Biochemist: The target is a bacterial DUF1579 domain-containing protein: MSADPDLADLKSDARFAKILEEVTRNQKPCANTTENRQFDFWLGEWRVVTTQGETPAGDSKIELILGDCVIQENWTSGGNVGYSGKSYNIYNAALKRWEQYWVDNAGGNIFFYGGLKDGVMDYWTDEIPQPDGKKLKRRLQFIKLSPDTVRQFSRGSNDDGKTWFVEYDFTYNRKK

The starting design is a 74-residue minibinder: SERRERIERALRELFPELSDEAVEQLVRILASDDDDDDEESQERKLEEAMSLLFAILRIRDPSKLEELREAVME

In silico complex, binder last:
């Protein structure tokens, strides 16, 4: 039976301690980076209602995955309709922006990009071709109302952002 | 009522994938008697219904929403 006393001696060396700190930081590159934590207010388990009428819309679980580098949304619609979707939210350090990729069980996907501005996570899409020949732009905002309440407000534009109509307006109420 | 039936018919025609439960819920919102005389109240009801339609279906066609608005406001 052998223990490696040479390893114990190496661990006490200040130069080796600096190497260990660098390795540890590289193993968790996202956990303590300020930009990666900007959207943490959305983490949790939520009961979601329409903002105006407080009508149940669904449930969502928002969690950190992949070493705290990704915020994953797990949406399930209410109303016994079987619709569900997921999104993956990342801070793209190379482009200095937030990005969201949404996918669902109807075969749809949406790509958003943007960032935190004035306390609001403000996402946009590029133009999305529509069947009627129009081109849709979407704007999706997440607004922290309190530690236990988040508003998700989605709008669309058919005229390149000159006028906007409401797509949906949800209030997330934290469970527990 | 004629309004309730008109709204239900529009929902089923515009969004045939809706369940009977979803249609009933949307009709209750859109055909509520509490605020029928007020244009601002009708706009709020329409916005709530649109929010539910996005929750249920991720509606991507604004022209269907405009057709629903016309059915509600008539």
């Amino acid at each position: 039976m052998s223990a490696d006393p040479d390893l114990a001696d190496l661990k006490s060396d200040a130069r080796f301690a600096k190497i260990l700190e660098e390795v540890t930081r590289n193993q968790k590159p996202c956990a303590n980076t300020t930009e990666n934590r900007q959207f943490d207010f959305w983490l949790g388990e939520w009961r979601v209602v329409t903002t105006q009428g407080e009508t149940p819309a669904g449930d969502s679980k928002i969690e950190l995955i992949l070493g705290d580098c990704v915020i994953q949304e797990n949406w399930t619609s209410g109303g016994n309709v079987g619709y569900s979707g997921k999104s993956y939210n990342i801070y793209n350090a190379a482009l200095k922006r937030w990005e969201q990729y949404w996918v669902d069980n109807a075969g749809g996907n949406i790509f958003f990009y943007g960032g935190l501005k004035d306390g609001v996570m403000d996402y946009w899409t590029d133009e999305i071709p529509q069947p009627d020949g129009k081109k849709l732009k979407r704007r999706l905002q997440f607004i922290k109302l309190s530690p236990d309440t988040v508003r998700q407000f989605s709008r669309g534009s058919n005229d390149d952002g000159k006028t906007w109509f409401v797509e949906y307006d949800f209030t997330y109420n934290r469970k527990k | 009522s004629e309004r309730r039936e008109r709204i239900e018919r529009a929902l089923r025609e515009l969004f045939p994938e809706l369940s009977d439960e979803a249609v009933e819920q949307l009709v209750r919102i859109l055909a509520s008697d509490d605020d029928d005389d007020d244009e601002e109240s009708q706009e709020r009801k329409l916005e709530e219904a649109m929010s539910l339609l996005f929750a249920i279906l991720r509606i991507r066609d604004p022209s269907k929403l405009e057709e629903l608005r016309e059915a509600v406001m008539e």

Where do they meet?

Structural biologist: Mostly on the target's strands, which present T50, A57, W75 and the aromatic pair Y168 and F170, with loop residues such as Q52, T55 and Y83 nearby. The binder lays its third helix and the following loop against this surface. Every structure and change in binding here is a computational prediction, not an experimental observation.

Biochemist: What does S to Y at position 51 of the binder do?

Structural biologist: S51, in the third helix, rests against target Y168 and F170 and hydrogen-bonds to the backbone of D169. The design scores below the start, which remains the running best. No reliable binding pose emerges, but tyrosine is probably too large to make that close approach to the strand.

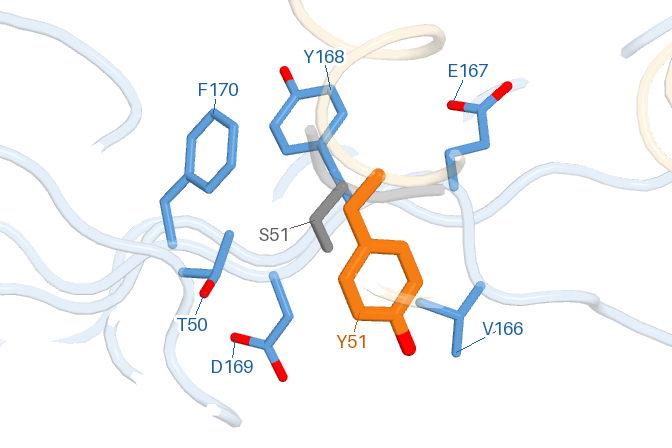
S to Y at position 51 near target Y168, D169 and F170, with the old side chain gray, the new one orange and target residues blue. The close-ups each come from a single predicted structure, whose polar contacts are dashed; the text follows the consensus of the predictions, so the two can differ.

Biochemist: How about S to G at position 51, L to V at 52 and A to L at 55?

Structural biologist: Near S51, L52 lies against target T50, T55 and A57, while A55 meets A57 and F170 and hydrogen-bonds through its backbone to S77. The combination is predicted to be harmful. Its placement is uncertain; losing the serine hydroxyl, shortening 52 or crowding 55 could each contribute.

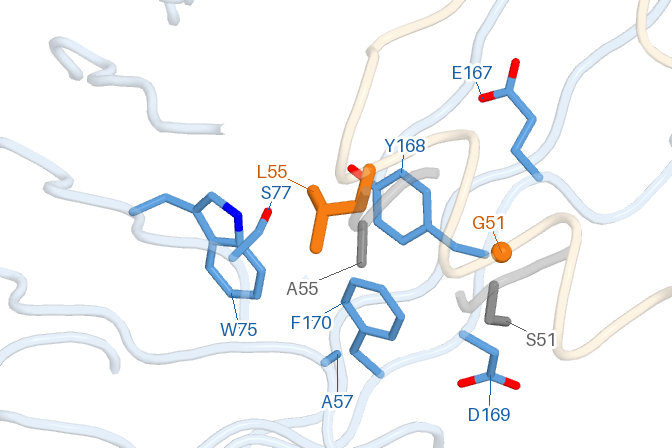
A to L at position 55 and S to G at 51, with target A57, W75, Y168 and F170.

Biochemist: And E to N at position 21, Q to L at 25 and L to F at 52?

Structural biologist: In the second helix, E21 has no stable partner and Q25 only grazes target T55 and P56. L52 has the closer contacts. This design scores below the running best, with no dependable pose. An aromatic ring may fit poorly where leucine sat, though its effect isn't isolated.

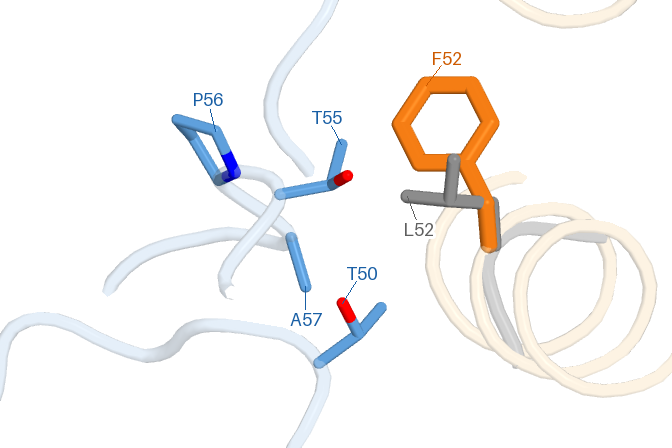
L to F at position 52, with target T50, T55, P56 and A57.

Biochemist: Suppose we take I to M at position 29, A to E at 55 and R to E at 58.

Structural biologist: I29 brushes target T55, and A55 sits against A57 and F170. The loop residue R58 hydrogen-bonds to target Y83 and leans on Y83 and W102, near the like-charged R138. Together the substitutions are predicted to be harmful. The pose is unresolved, but a carboxylate in alanine's nonpolar spot could outweigh any relief of repulsion at 58.

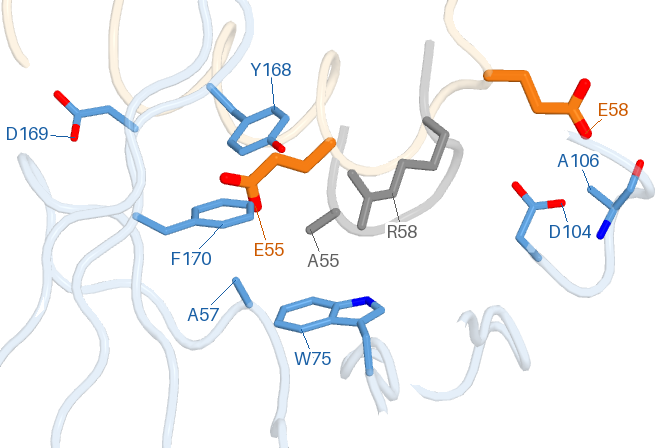
A to E at position 55 and R to E at 58, overlaid on the earlier pose, with target A57, W75, D104 and F170.

Biochemist: What about F to M at position 54 alone?

Structural biologist: F54, in the third helix, lies against target Y168. Methionine scores below it and leaves the binder without a convincing placement. Both are hydrophobic, so I infer that a flat, rigid ring suits the tyrosine better than a flexible chain does.

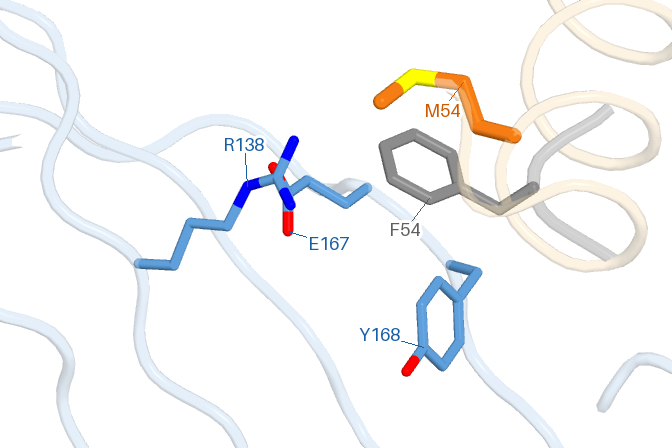
F to M at position 54, with target R138, E167 and Y168.

Biochemist: Take E to M at position 47, E to N at 48 and L to T at 52.

Structural biologist: E47 skims target Q52 and V166. E48 hydrogen-bonds to target T50 and T55, the threonines L52 also touches. The design scores below the running best. There is no trustworthy pose to inspect, but shortening both 48 and 52 might loosen their shared hold.

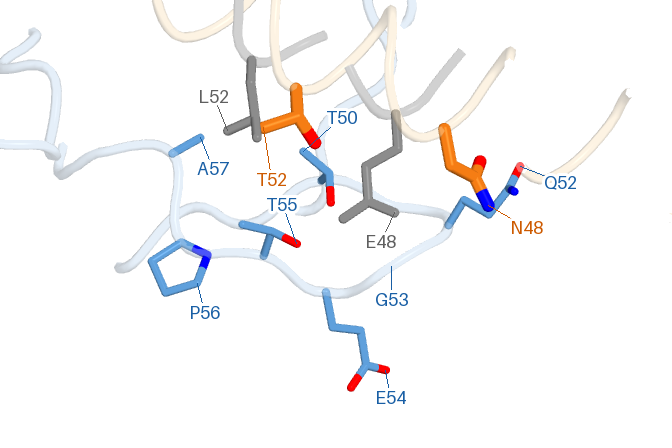
E to N at position 48 and L to T at 52, overlaid on the earlier pose, with target T50, G53, T55 and A57.

Biochemist: How do E to H at position 21, L to Q at 52 and P to T at 62 fare?

Structural biologist: E21 lacks a steady contact, L52 covers the target threonines, and P62, in the fourth helix, lightly touches target Q130 and N158. The set is predicted to be harmful, and its pose is uncertain. A polar amide replacing leucine is one possible cause, but the three can't be separated.

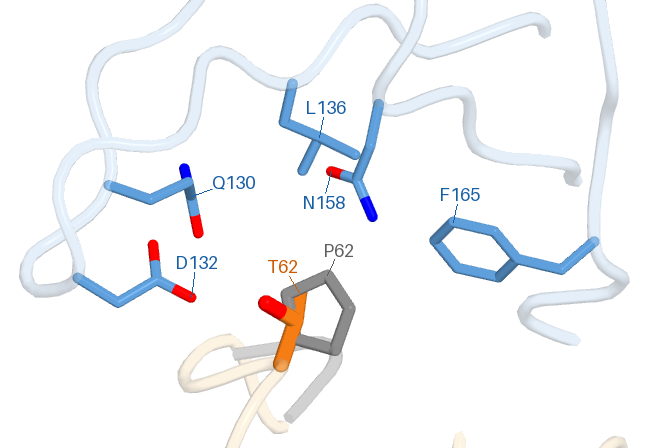
P to T at position 62, overlaid on the earlier pose, with target Q130, L136, N158 and F165.

Biochemist: And L to H at position 52 by itself?

Structural biologist: Only the side chain facing target T50, T55 and A57 changes. Histidine scores below leucine, with no settled pose. Those target residues all offer methyl groups, which probably suit leucine's size and aliphatic shape better than a polar ring.

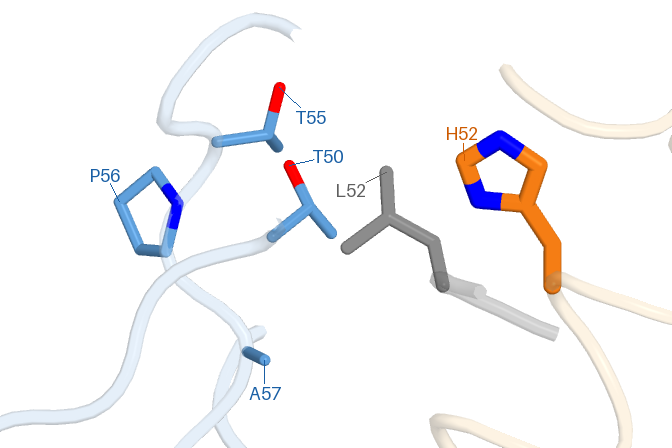
L to H at position 52, with target T50, T55, P56 and A57.

Biochemist: What if L to H at position 52 comes with M to R at 50 and A to Y at 55?

Structural biologist: M50 only grazes target V166 and E167, while L52 and A55 share target A57. This too is predicted to be harmful and gives no reliable pose. Histidine already costs something alone, and tyrosine may add crowding.

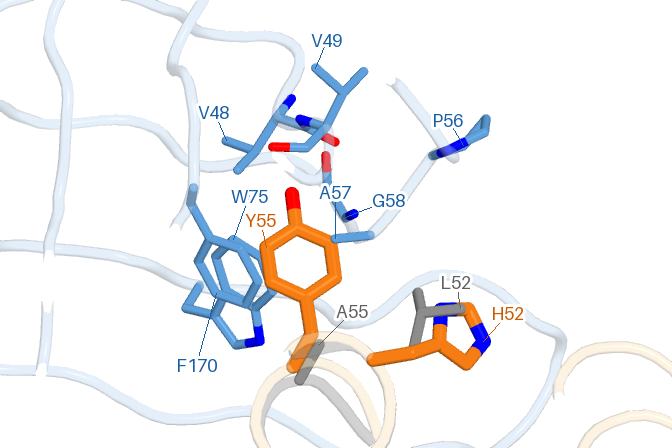
A to Y at position 55 and L to H at 52, overlaid on the earlier pose, with target P56, A57, W75 and F170.

Biochemist: Consider E to Q at position 21, I to R at 29 and R to T at 58.

Structural biologist: E21 and I29 contribute little direct contact, whereas R58 reaches target Y83 and W102. The design scores below the running best. Without a credible pose I can only suggest that threonine lacks arginine's reach, or that losing isoleucine unsettles the binder's fold.

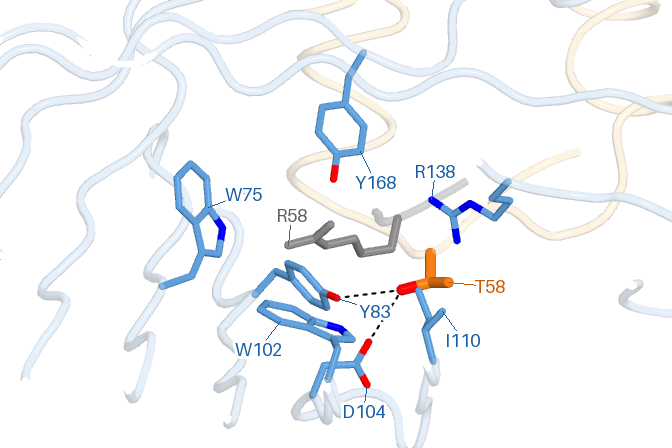
R to T at position 58, with target Y83, W102, D104 and R138.

Biochemist: What of R to A at position 44, F to I at 54 and I to G at 56?

Structural biologist: These third-helix residues touch target Q52, Y168 and V81, respectively. Replacing them together is predicted to be harmful, and the binder's position is unclear. Losing the ring at 54 would fit the methionine result, though the other substitutions may matter.

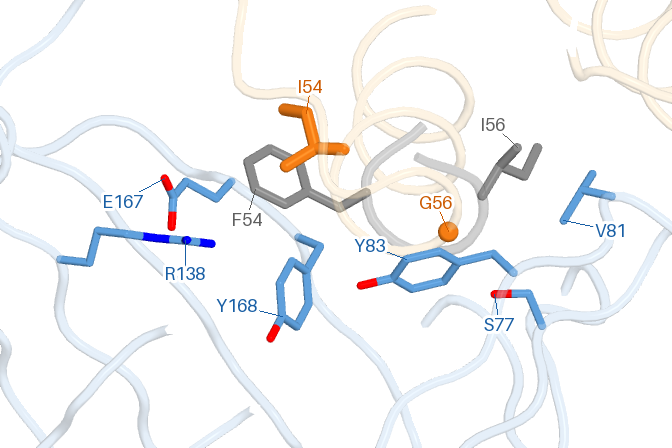
F to I at position 54 and I to G at 56, with target V81, Y83 and Y168.

Biochemist: And F to L at position 54, R to V at 58 and R to L at 60?

Structural biologist: F54 meets target Y168 and R58 meets Y83 and W102; both binder arginines lie near target R138. The design scores below the start, still the running best, and has no firm pose. Any benefit from reduced repulsion may be outweighed by losing the ring and the long side chain at 58.

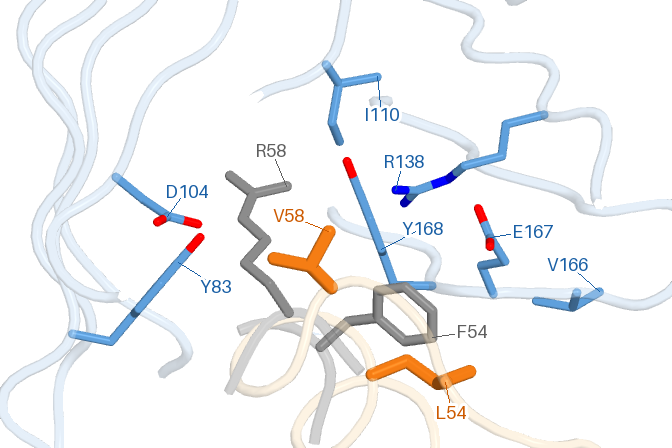
R to V at position 58 and F to L at 54, with target Y83, D104, R138 and Y168.

Biochemist: What happens with S to D at position 19?

Structural biologist: S19 sits in a binder loop, just brushing target G79 and V81. Aspartate scores far above it, and this design becomes the running best. D19 itself only grazes target N80 and V81. Elsewhere, R58 leaves target W102 and gains G108, R60 hydrogen-bonds to the backbone of A106, and P62 settles against Q130. The contacts at 19 don't explain the gain; aspartate might stabilize the start of the second helix.

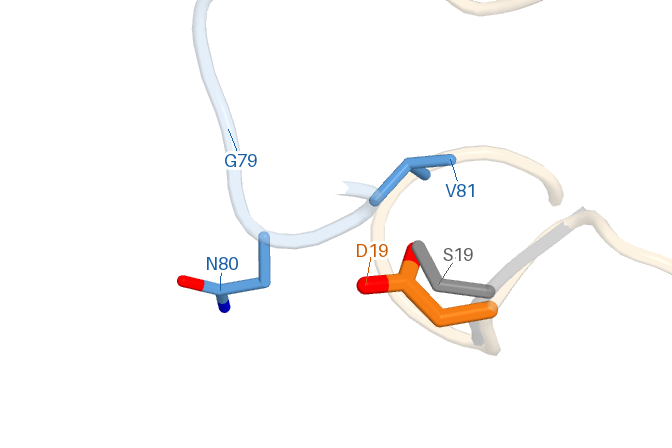
S to D at position 19, with target G79, N80 and V81.

Biochemist: With D19 in place, what about E to D at position 48?

Structural biologist: E48 hydrogen-bonds to target T50, T55 and the backbone of G53, and also rests on T50. The substitution is predicted to be very harmful. Aspartate keeps those hydrogen bonds but rests on G53 instead. L52 loses both threonines, and R44 loses its backbone hydrogen bond to target Q52. The shorter side chain probably keeps its partners only by shifting the helix.

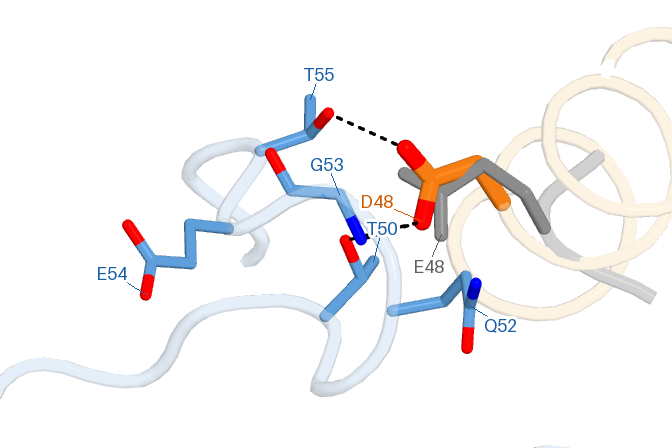
E to D at position 48, with target T50, Q52, G53 and T55.

Biochemist: How about A to F at position 55, R to S at 58 and S to R at 63?

Structural biologist: A55 touches target A57 and F170. R58 now spans target Y83, G108 and I110 and hydrogen-bonds to the backbone of N109, while S63 skims D132. The design scores far below the running best. F55 reaches target W75, Y168 and F170 but loses A57, S58 keeps only Y83, and R63 finds no stable partner. R44, R60 and P62 also lose contacts. The new aromatic contacts apparently don't compensate, though no single substitution can be blamed.

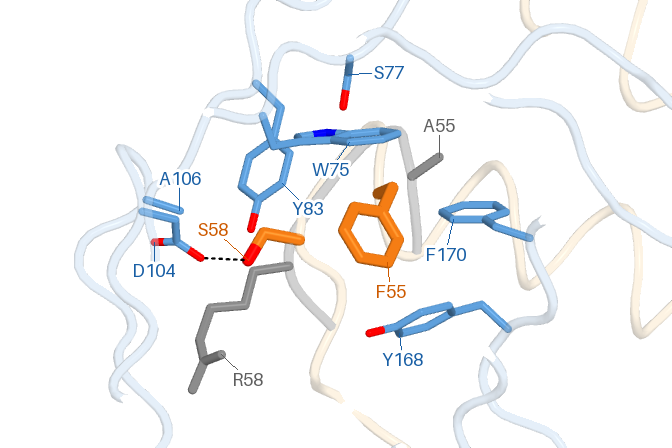
A to F at position 55 and R to S at 58, with target W75, Y83, Y168 and F170.

Biochemist: And M to Q at position 50, I to G at 56 and P to T at 62?

Structural biologist: M50 grazes target V166 and E167, I56 contacts V81, and P62 rests on Q130. The combination is predicted to be very helpful and becomes the running best. Q50 hydrogen-bonds to the backbone of target V166. T62 hydrogen-bonds to Q130 through both backbone and side chain, and nestles against L136 and F165. G56 makes only light contacts, A55's backbone bond moves from target S77 to W75, and R58 gains D104.

Unlike proline, threonine offers a backbone NH and a hydroxyl, which may help, but the credit belongs to the set. G56 and T62 each appeared in a lower-scoring design, so context seems to matter.

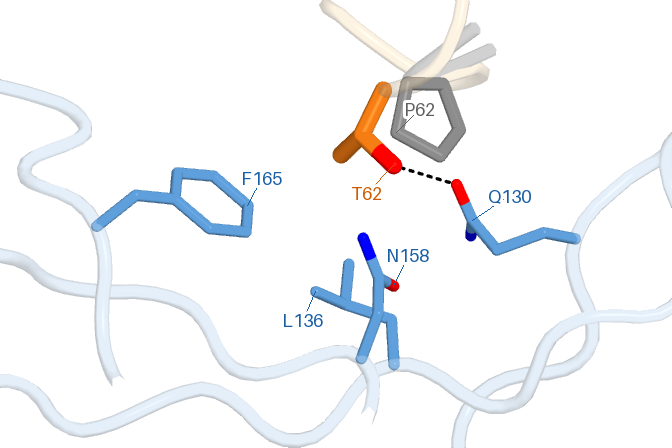
P to T at position 62, with target Q130, L136, N158 and F165.

Biochemist: From there, what does A to G at position 55 do?

Structural biologist: A55 fits against target A57 and F170, with its backbone bonded to W75. Glycine scores far below alanine. It only brushes target W75, Y168 and F170. Binder residues 52, 56 and 57 gain contacts, but R58 loses target D104, A106 and G108. The methyl probably fills a small space, and consecutive glycines may loosen the helix that positions R58.

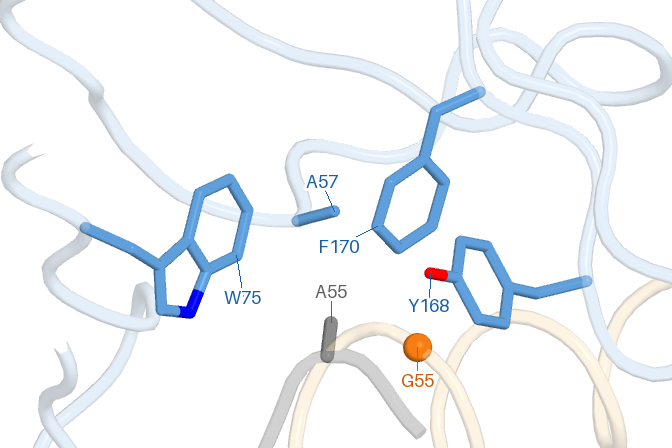
A to G at position 55, with target A57, W75, Y168 and F170.

Biochemist: Which design is best overall?

Structural biologist: The one carrying S to D at position 19, M to Q at 50, I to G at 56 and P to T at 62. It scores far above the start, with a confidently predicted interface.

Its sequence is: SERRERIERALRELFPELDDEAVEQLVRILASDDDDDDEESQERKLEEAQSLLFAGLRIRDTSKLEELREAVME

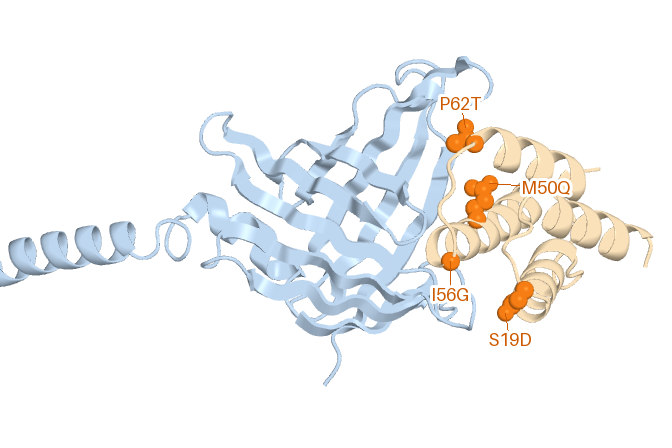
The final complex, with the target pale blue, the binder pale orange and side chains that differ from the start as orange spheres.

Biochemist: So what does this target want from a binder?

Structural biologist: The predictions favor a closely fitted third helix: glutamate at 48 reaching target T50 and T55, leucine at 52 against the same threonines, a small serine at 51 bonding to the backbone of D169, an aromatic ring at 54 against Y168, and alanine at 55 against A57 and F170.

Beyond that helix, they favor aspartate at 19 and keeping arginine at 58, which forms a salt bridge with target D104 in the final model, although 58 is never varied alone. Q50, G56 and T62 are favored as a group, with hydrogen bonds from 50 to target V166 and from 62 to Q130.

The predictions argue against shortening 48, bulk at 51, a polar ring at 52, losing the ring at 54 and glycine at 55. Larger residues at 55 also look unpromising, though that evidence comes only from combined substitutions.